The target is an NlpC/P60 domain-containing protein from Alphaproteobacteria.

Target sequence: MTGRCCLSEEDCMSSINTHVLTLAEGWIGTPYRHQASTKGVGCDCLGLVRGIWRELYGQEPEVTPAYAPDWAERSGEDRLIEAAGRHFTLIDSLGEALPGDLLVFRFRAHYAAKHLGLLAADQHFIHAYEQAAVVRSALVPAWQRRVAGVYRFPEK

Starting binder sequence: REEALERVAIAAFPRLAEREERDDPSGAEVRRYVDALLERNGISREEFYRYFARMLGEDELRLLEYN

Computed backbone of the complex, before any changes:
């Protein structure tokens, strides 16, 4: 029951996700470059998320140790899931996801998550992938089956 | 070597997964993309196919001409 403050609450509660999507759309067309995070110049999937984070908050997450700057660089440990849990709010499932939420993908159940994207409208998502750029792709069943986590950017 | 195979398989997966949504009934565009990716990384088609089937499953591979 939010009739009196509905517009105000919707503006407050939806602003971070709307802001994330606007930023991610601005990255569309950025060429893929392994380990890069420079809008319009180059990024990989993690670099896209790092870039959006910098634009939202002014700097990359400081709780990440200086000697572990890359979320997906290492071995079979689930580093992407662990880092997401430290910096983002966990969302229960893809069914509860809203546009602007972070999607973390694992390609096989016994392996570490290796890919990231941002949920967009119309069952699409925005991500960077090899030999392409930051693009909007359909969240087809093959991608849906590989969602390992859904996360929301924290409020400012 | 395994890291390179994994990176290539992950890079190829989007095009393979999206084939049904794209207007590419022959699979020629996806095949050209994958072949270029393999060549750039010095990986044979046989290596790629075995690794992809083992790590990501065969369902997406059925979308290629080889299905």
């Amino acid at each position: 029951m939010t009739g009196r403050c509905c517009l105000s609450e919707e503006d407050c509660m939806s602003s971070i996700n709307t802001h994330v999507l606007t930023l991610a759309e601005g990255w569309i067309g950025t060429p893929y470059r392994h380990q890069a995070s420079t809008k319009g110049v180059g990024c990989d999937c993690l670099g896209l998320v790092r870039g959006i984070w910098r634009e939202l908050y002014g700097q990359e997450p400081e709780v990440t140790p200086a000697y572990a700057p890359d979320w997906a660089e290492r071995s079979g440990e689930d580093r992407l899931i662990e880092a997401a849990g430290r910096h983002f709010t966990l969302i229960d499932s893809l069914g509860e996801a809203l546009p602007g939420d972070l999607l973390v993908f694992r390609f096989r159940a016994h392996y570490a998550a290796k890919h990231l994207g941002l949920l967009a409208a119309d069952q699409h998502f925005i991500h960077a992938y090899e030999q392409a750029a930051v693009v909007r792709s359909a969240l087809v069943p093959a991608w849906q089956r590989r969602v390992a986590g859904v996360y929301r950017f924290p409020e400012k | 070597r395994e890291e390179a195979l994994e990176r290539v398989a992950i890079a190829a997966f989007p095009r393979l997964a999206e084939r049904e949504e794209r207007d590419d009934p022959s699979g020629a565009e996806v095949r050209r993309y994958v072949d270029a990716l393999l060549e750039r990384n010095g990986i044979s088609r046989e290596e790629f196919y075995r690794y992809f089937a083992r790590m990501l499953g065969e369902d997406e591979l059925r979308l290629l001409e080889y299905n």

None of these binders has been made or assayed; all structures and binding effects are computed predictions.

## Variant 1: Y33→F

Problem: The starting binder is our template, the design to beat. Its Y33, in helix 2, rests against target Q131 and hydrogen-bonds to the backbone of target E130. What does Y33→F do?

Solution: Predicted affinity is about the same, and the template stays. Without the hydroxyl, F33 loses the hydrogen bond and only grazes Q131, suggesting that these contacts contribute little here.

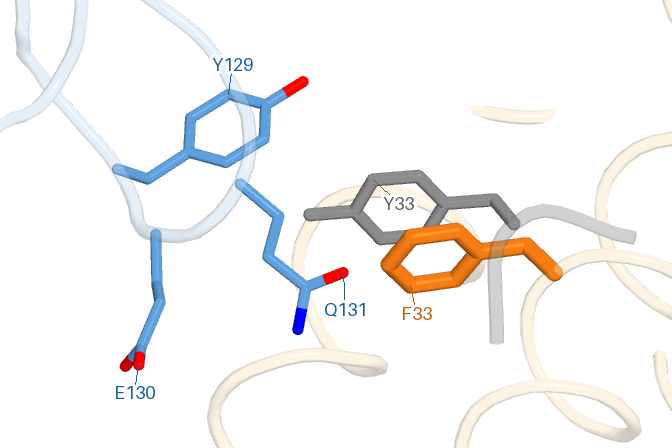
Y33→F beside target Y129, E130 and Q131, with the old side chain gray, the new one orange and target residues blue. Dashes in these pictures mark polar contacts in a single prediction; the text follows the consensus of the predictions, so the two can differ.

## Variant 2: Positions 10, 13, 14 and 55

Problem: In binder helix 1, I10 touches target F107 and K114, F13 touches target F107, A142, W143 and R146, and P14 touches target Y129 and W143. In helix 3, M55 meets target Y111. How do I10→N, F13→R, P14→H and M55→V fare together?

Solution: The variant is inferior by the score and is dropped. No reliable bound arrangement emerges. Putting polar groups against a largely aromatic surface may be costly, but no single mutation can be blamed.

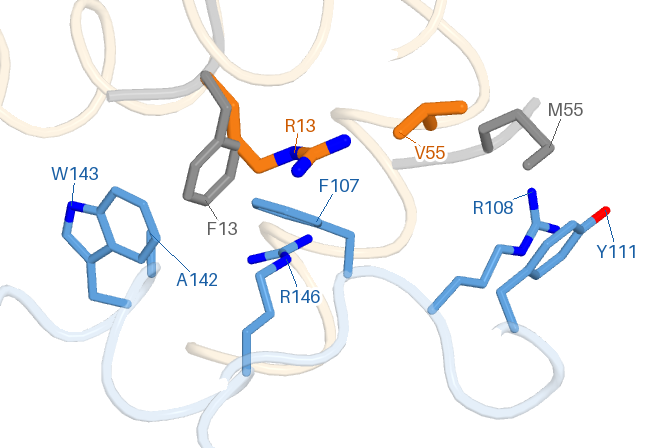
F13→R and M55→V, overlaid on the template's pose, near target F107, Y111, W143 and R146.

## Variant 3: Positions 2, 14, 18 and 33

Problem: Binder E2 has no lasting contact, P14 lies against target Y129 and W143, E18 hydrogen-bonds to target S137, and Y33 meets target E130 and Q131. What follows from E2→R, P14→Q, E18→D and Y33→F?

Solution: Predicted affinity rises, and all four mutations enter the template. Q14 keeps proline's neighbors, adds target H127, and hydrogen-bonds to the target backbone at A128 and E130, while its own backbone bonds to Y129. D18 bonds to both Y129 and S137, F33 touches Q131, and R2 has no steady partner. The new polar network plausibly explains the gain, although no mutation is isolated.

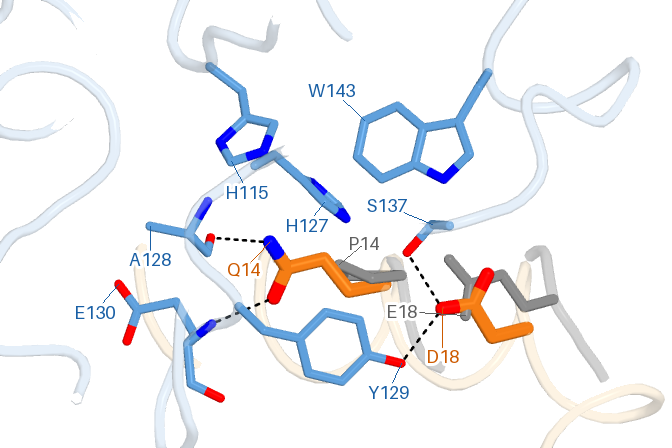
P14→Q and E18→D with target H127, A128, Y129, E130, S137 and W143.

## Variant 4: F33→I

Problem: Binder F33 now leans on target Q131. What happens when F33→I exchanges the ring for a branched side chain?

Solution: The score hardly moves, so F33 stays. I33 only brushes Q131, and binder Q14 loses its bonds to target A128 and Y129, while binder R7 and I10 gain contacts. Position 33 appears tolerant.

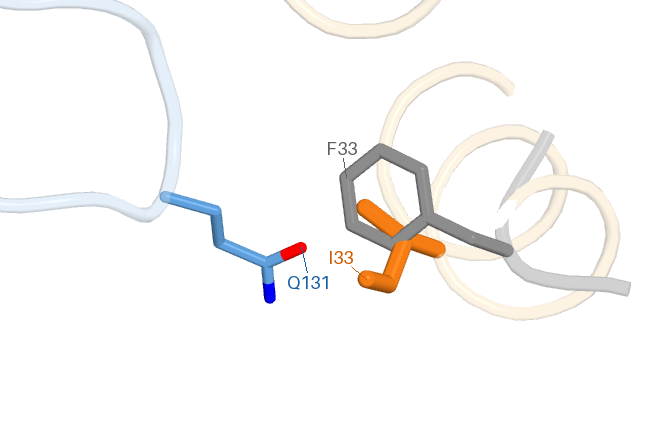
F33→I next to target Q131.

## Variant 5: A11→G and Q14→H

Problem: Binder A11 touches target E130, and Q14 engages target H127 through E130, plus W143. How does the complex respond to A11→G with Q14→H?

Solution: The modelled interaction gets weaker, and neither mutation is kept. G11 scarcely reaches E130. H14 retains the bonds to Y129 and E130 but loses H127 and A128. Glycine may loosen the helix, or the rigid imidazole may fit less well than glutamine.

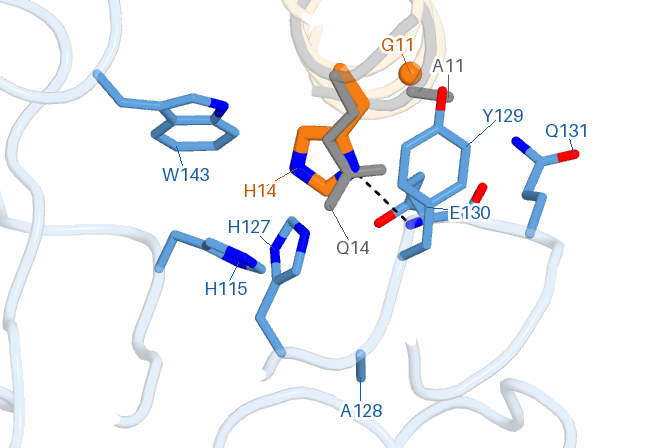
Q14→H and A11→G among target H127, A128, Y129, E130 and W143.

## Variant 6: A17→P

Problem: A17, in binder helix 1, sits against target W143. What would you expect of A17→P?

Solution: It is predicted to destabilize the complex greatly, and A17 stays. The binder cannot be placed with confidence. Proline lacks the amide hydrogen needed for helical bonding, so it probably distorts the main binding helix here.

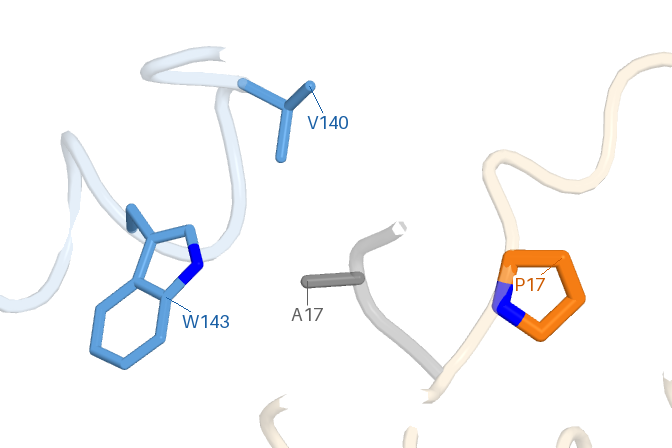
A17→P, superimposed on the template's pose, beside target V140 and W143.

## Variant 7: A17→F and R54→E

Problem: Binder A17 touches target W143, while R54 in helix 3 hydrogen-bonds to target Y111 and, through its backbone, to target R108. Where do A17→F and R54→E lead?

Solution: Predicted affinity falls sharply, and the pair is discarded. With the binding geometry uncertain, we can only infer that phenylalanine crowds W143, that the charge reversal is unfavorable near R108, or both.

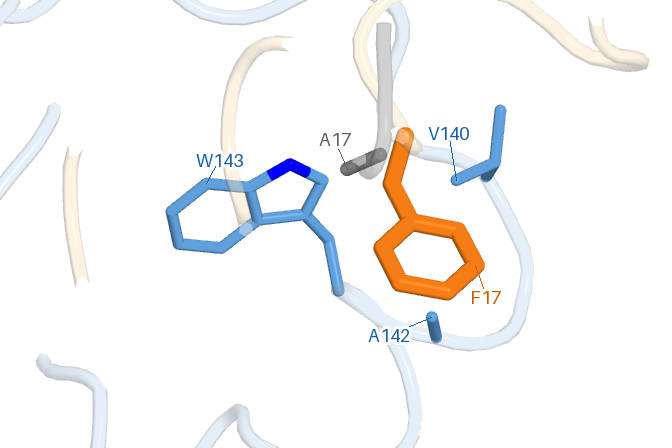
A17→F with target V140, A142 and W143.

## Variant 8: L56→M

Problem: L56, in binder helix 3, contacts target F107, and its backbone hydrogen-bonds to target R146. Does L56→M change anything?

Solution: The variant is superior by the score and becomes the template. M56 has the same partners, so the contacts do not explain the gain. Perhaps its flexible, unbranched chain settles more comfortably against the F107 ring.

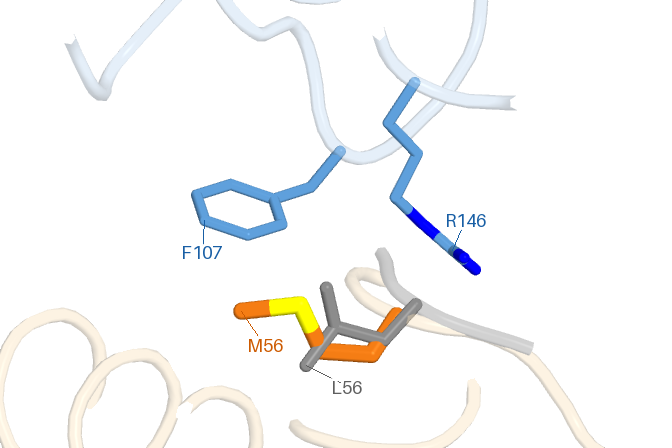
L56→M alongside target F107 and R146.

## Variant 9: I10→N

Problem: Binder I10 now touches target F107 and E130. What does I10→N do on its own?

Solution: The modelled interaction gets much weaker, so I10 remains. N10 still touches E130 but leaves F107, and binder Q14 loses target H127 and A128. An amide is probably a poor substitute for hydrocarbon against an aromatic ring.

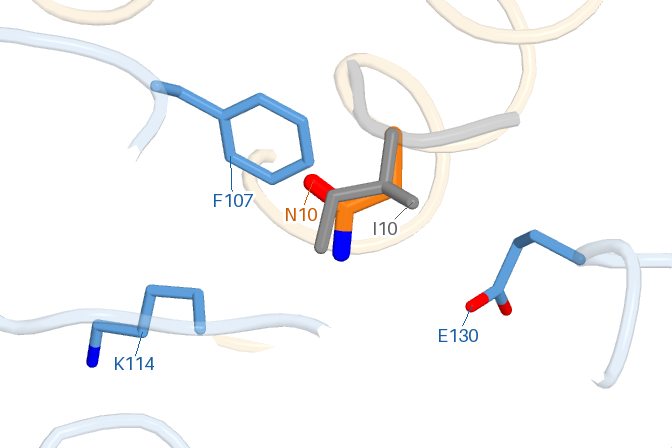
I10→N near target F107, K114 and E130.

## Variant 10: R40→L and M56→P

Problem: R40, in binder helix 2, grazes target Q131, while M56 meets target F107 and R146. What is the effect of R40→L with M56→P?

Solution: The pair is expected to hurt badly and is set aside. There is no dependable pose to inspect. Proline is the likelier culprit, since it could disturb the backbone that bonds to R146, but L40 cannot be cleared.

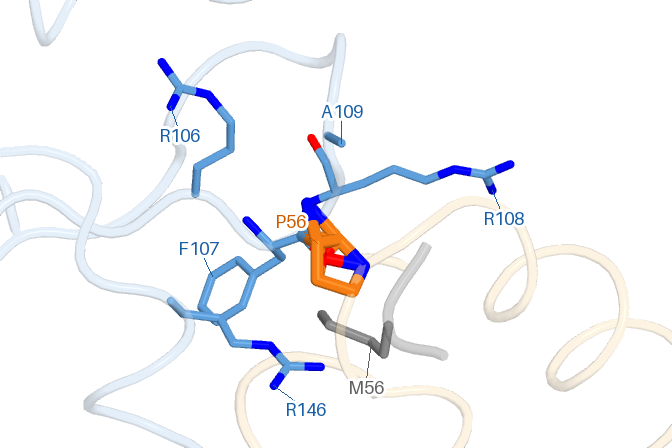
M56→P with target F107, R108 and R146.

## Variant 11: Positions 11, 15, 17 and 37

Problem: Binder A11, A17 and L37 touch target E130, W143 and Q131, respectively. Binder R15 lies on target Y129 and bonds to the E130 backbone. How do A11→V, R15→L, A17→H and L37→F fare?

Solution: Predicted affinity falls, and the template stands. The binder shifts: V11 adds Y129 and F37 adds E130, but L15 loses the hydrogen bond and H17 trades W143 for target A142. The extra bulk may push helix 1 out of place.

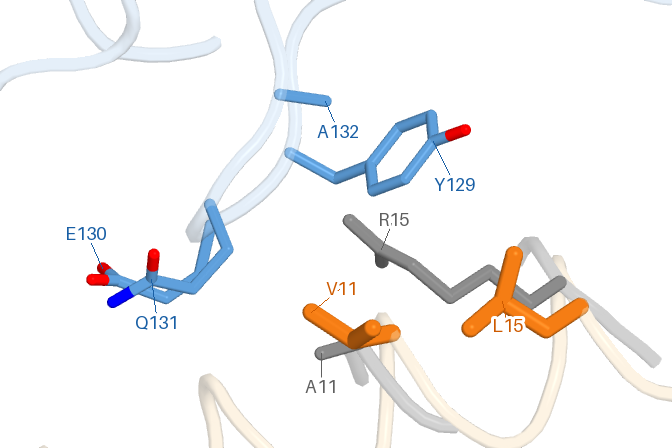
A11→V and R15→L beside target Y129, E130, Q131 and A132.

## Variant 12: E21→A and E60→A

Problem: Binder E21 in helix 1 hydrogen-bonds to target H124, and E60 in helix 4 forms salt bridges with target R145 and R146. What comes of E21→A and E60→A?

Solution: Together they are predicted to stabilize the complex, and both join the template. A21 only skims target A138 and V140, and A60 hardly reaches R146. However, binder E20 now rests on V140, and binder D59 gains a salt bridge to R146. These neighbors may be better placed than the glutamates they relieve.

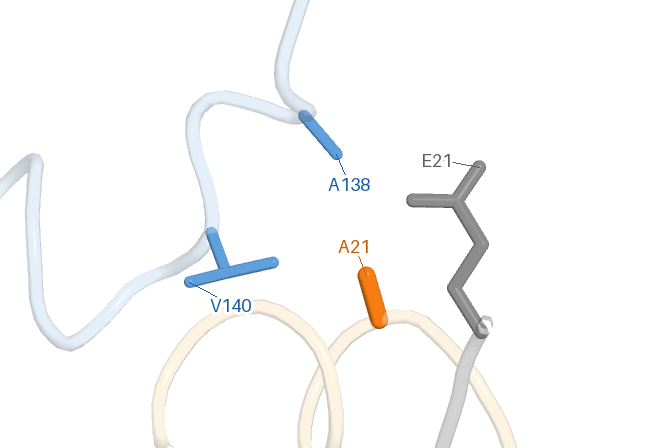
E21→A near target A138 and V140, with the previous binder overlaid on the new pose.

## Variant 13: V8→I

Problem: V8, in binder helix 1, makes no persistent target contact. What does the extra carbon of V8→I do?

Solution: The modelled interaction is essentially unchanged, and V8 stays. I8 also has no steady partner, which probably explains the indifference.

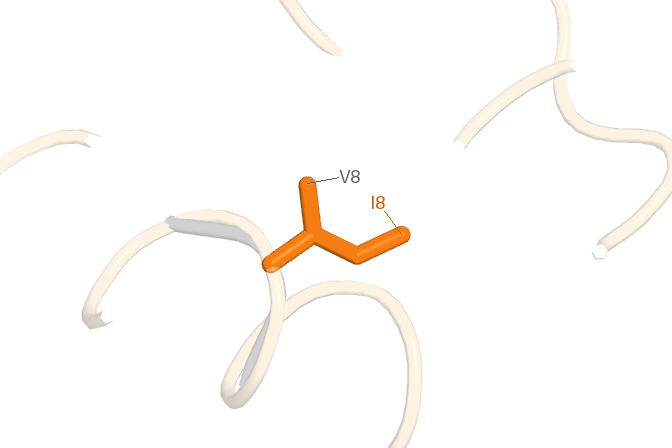
V8→I, with no target residue near enough to show.

## Variant 14: Q14→F

Problem: Binder Q14 sits among target H127, Y129 and W143 and bonds to the target backbone at A128 and E130. How does Q14→F suit this site?

Solution: The variant is far inferior by the score, and Q14 stays. F14 touches all three rings, plus target H115 and E130, but its side chain cannot hydrogen-bond to the backbone. Binder E3 and R7 also lose target H34. Despite its aromatic lining, this site seems to favor a slender, polar side chain.

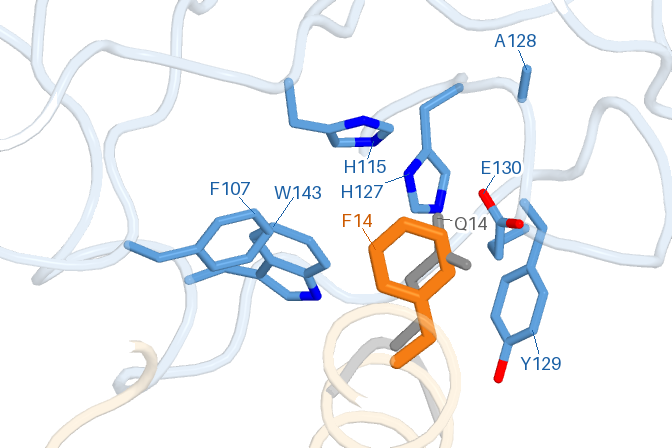
Q14→F amid target H115, H127, A128, Y129, E130 and W143.

## Variant 15: Positions 7, 13, 15 and 20

Problem: Binder R7 touches target H34 and pairs with target E130, while F13 covers target F107, A142, W143 and R146. Binder R15 engages target Y129 and E130, and E20 touches target V140. What happens with R7→N, F13→E, R15→Y and E20→W?

Solution: Predicted affinity falls steeply, and nothing is carried forward. No trustworthy placement results. Putting a carboxylate into an aromatic patch and removing two arginines near E130 are both plausible causes.

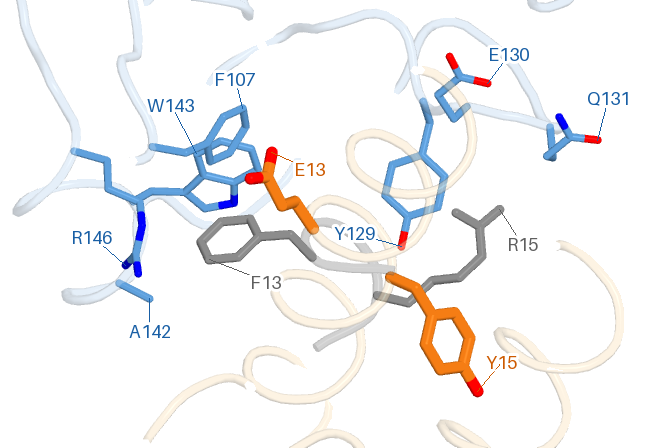
F13→E and R15→Y, laid over the template's pose, with target F107, Y129, E130, W143 and R146.

## Variant 16: Q14→N and D18→T

Problem: Binder Q14 reaches the target backbone at A128 and E130, and binder D18 hydrogen-bonds to target Y129. What do you predict for Q14→N with D18→T?

Solution: The pair is predicted to destabilize the complex severely, leaving the template as it is. N14 bonds to target Y129, S137 and W143 instead of the A128 and E130 backbone, and T18 loses Y129. Asparagine may be one carbon too short, though threonine could share the blame.

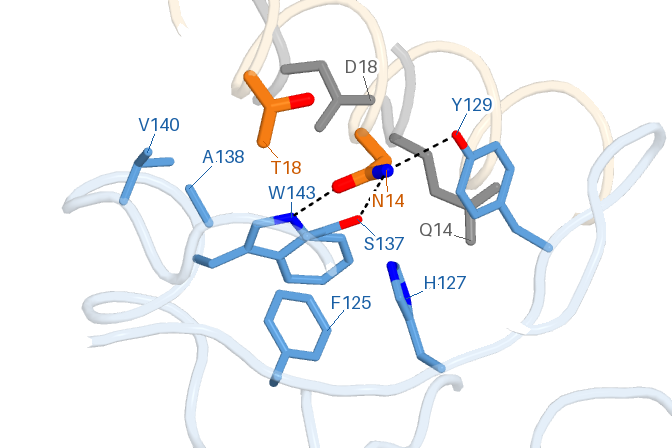
Q14→N and D18→T with target H127, Y129, S137, V140 and W143.

## Variant 17: Positions 6, 7, 13 and 15

Problem: Binder E6 and R7 form salt bridges with target K114 and E130, respectively. Binder F13 spans target F107, A142, W143 and R146, and R15 meets target Y129 and E130. How do the smaller side chains of E6→D, R7→T, F13→L and R15→A perform?

Solution: The set is expected to hurt and is not adopted. D6 keeps its salt bridge, but T7 cannot form one, L13 loses F107 and A142, and A15 has no steady contact. Lost reach and lost charge may both contribute.

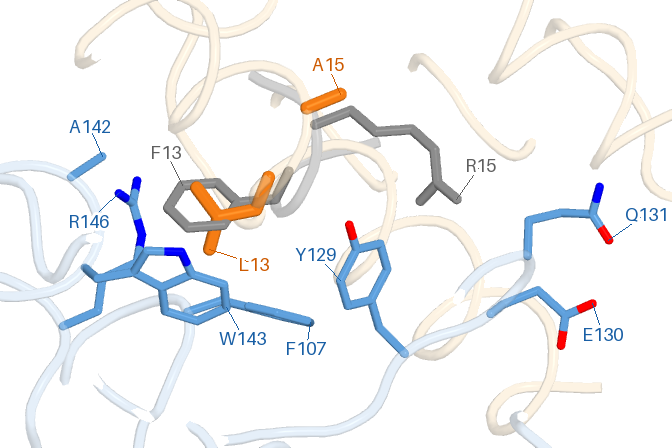
F13→L and R15→A near target F107, Y129, E130, A142, W143 and R146.

## Variant 18: R19→L and L63→A

Problem: Neither R19 in binder helix 1 nor L63 in helix 4 consistently touches the target. What follows from R19→L and L63→A?

Solution: The variant is roughly level with the template by the score and does not replace it. Neither new residue engages the target, so these positions likely matter little to the interface.

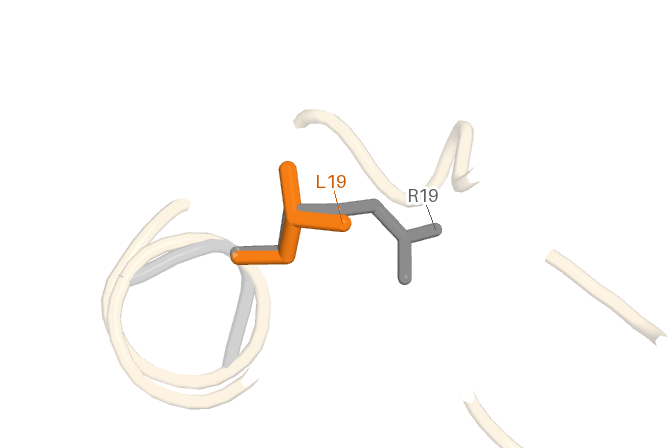
R19→L, with no target residue within drawing range.

## Variant 19: Positions 2, 6, 53 and 59

Problem: Salt bridges now link binder R2 to target D70 and E73, binder E6 to target K114, and binder D59 to target R145 and R146. The backbone of binder A53 bonds to target R108. What do R2→V, E6→M, A53→K and D59→K do?

Solution: The modelled interaction gets weaker, and the template holds. V2 just brushes D70, M6 touches K114 without pairing charges, and neither lysine finds a steady partner. Losing complementary charges is a likely cause, though the individual effects cannot be separated.

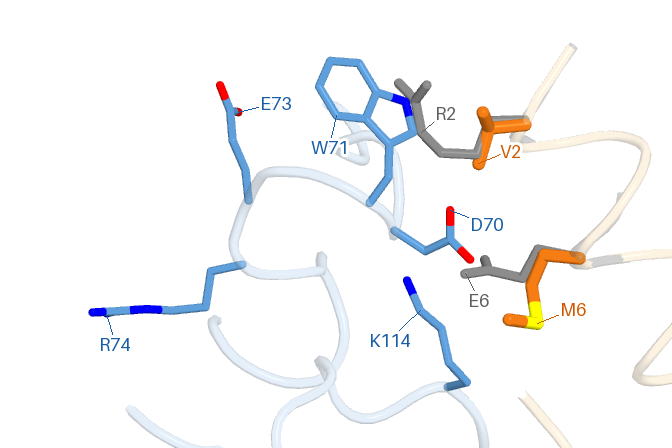
R2→V and E6→M beside target D70, E73 and K114.

## What the predictions favor

The best design is variant 12, far superior to the start by the score and with a confidently modelled interface. It carries E2→R, P14→Q, E18→D, E21→A, Y33→F, L56→M and E60→A.

Final binder sequence: RREALERVAIAAFQRLADREARDDPSGAEVRRFVDALLERNGISREEFYRYFARMMGEDALRLLEYN

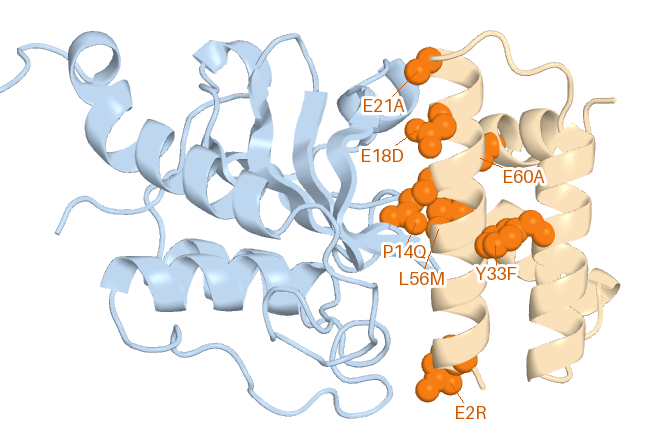
The whole final complex, with the target pale blue, the binder pale orange and side chains that differ from the start as orange spheres.

The predictions favor an interface carried mainly by binder helix 1. Single mutations give the clearest evidence: glutamine at 14 to reach the target backbone at A128 and E130, hydrophobic isoleucine at 10 against target F107, and, in helix 3, methionine at 56 against the same ring. Combined mutations more tentatively support phenylalanine at 13 and alanine at 17 against target W143, alanine at 11, and arginine at 15 and aspartate at 18 beside target Y129.

Around this core, the models appear to prefer complementary charges: binder R2 facing target D70 and E73, binder E6 facing target K114, binder R7 facing target E130, and binder D59 facing target R145 and R146. The glutamates at binder positions 21 and 60 are dispensable, and positions 8, 19, 33 and 63 tolerate the mutations tried.

The predictions argue against proline at binder position 17 and probably 56, polar replacements at 10 and probably 13, and a ring or a shorter amide at 14. Added bulk at 17 and stripping away several outer salt bridges at once also look risky.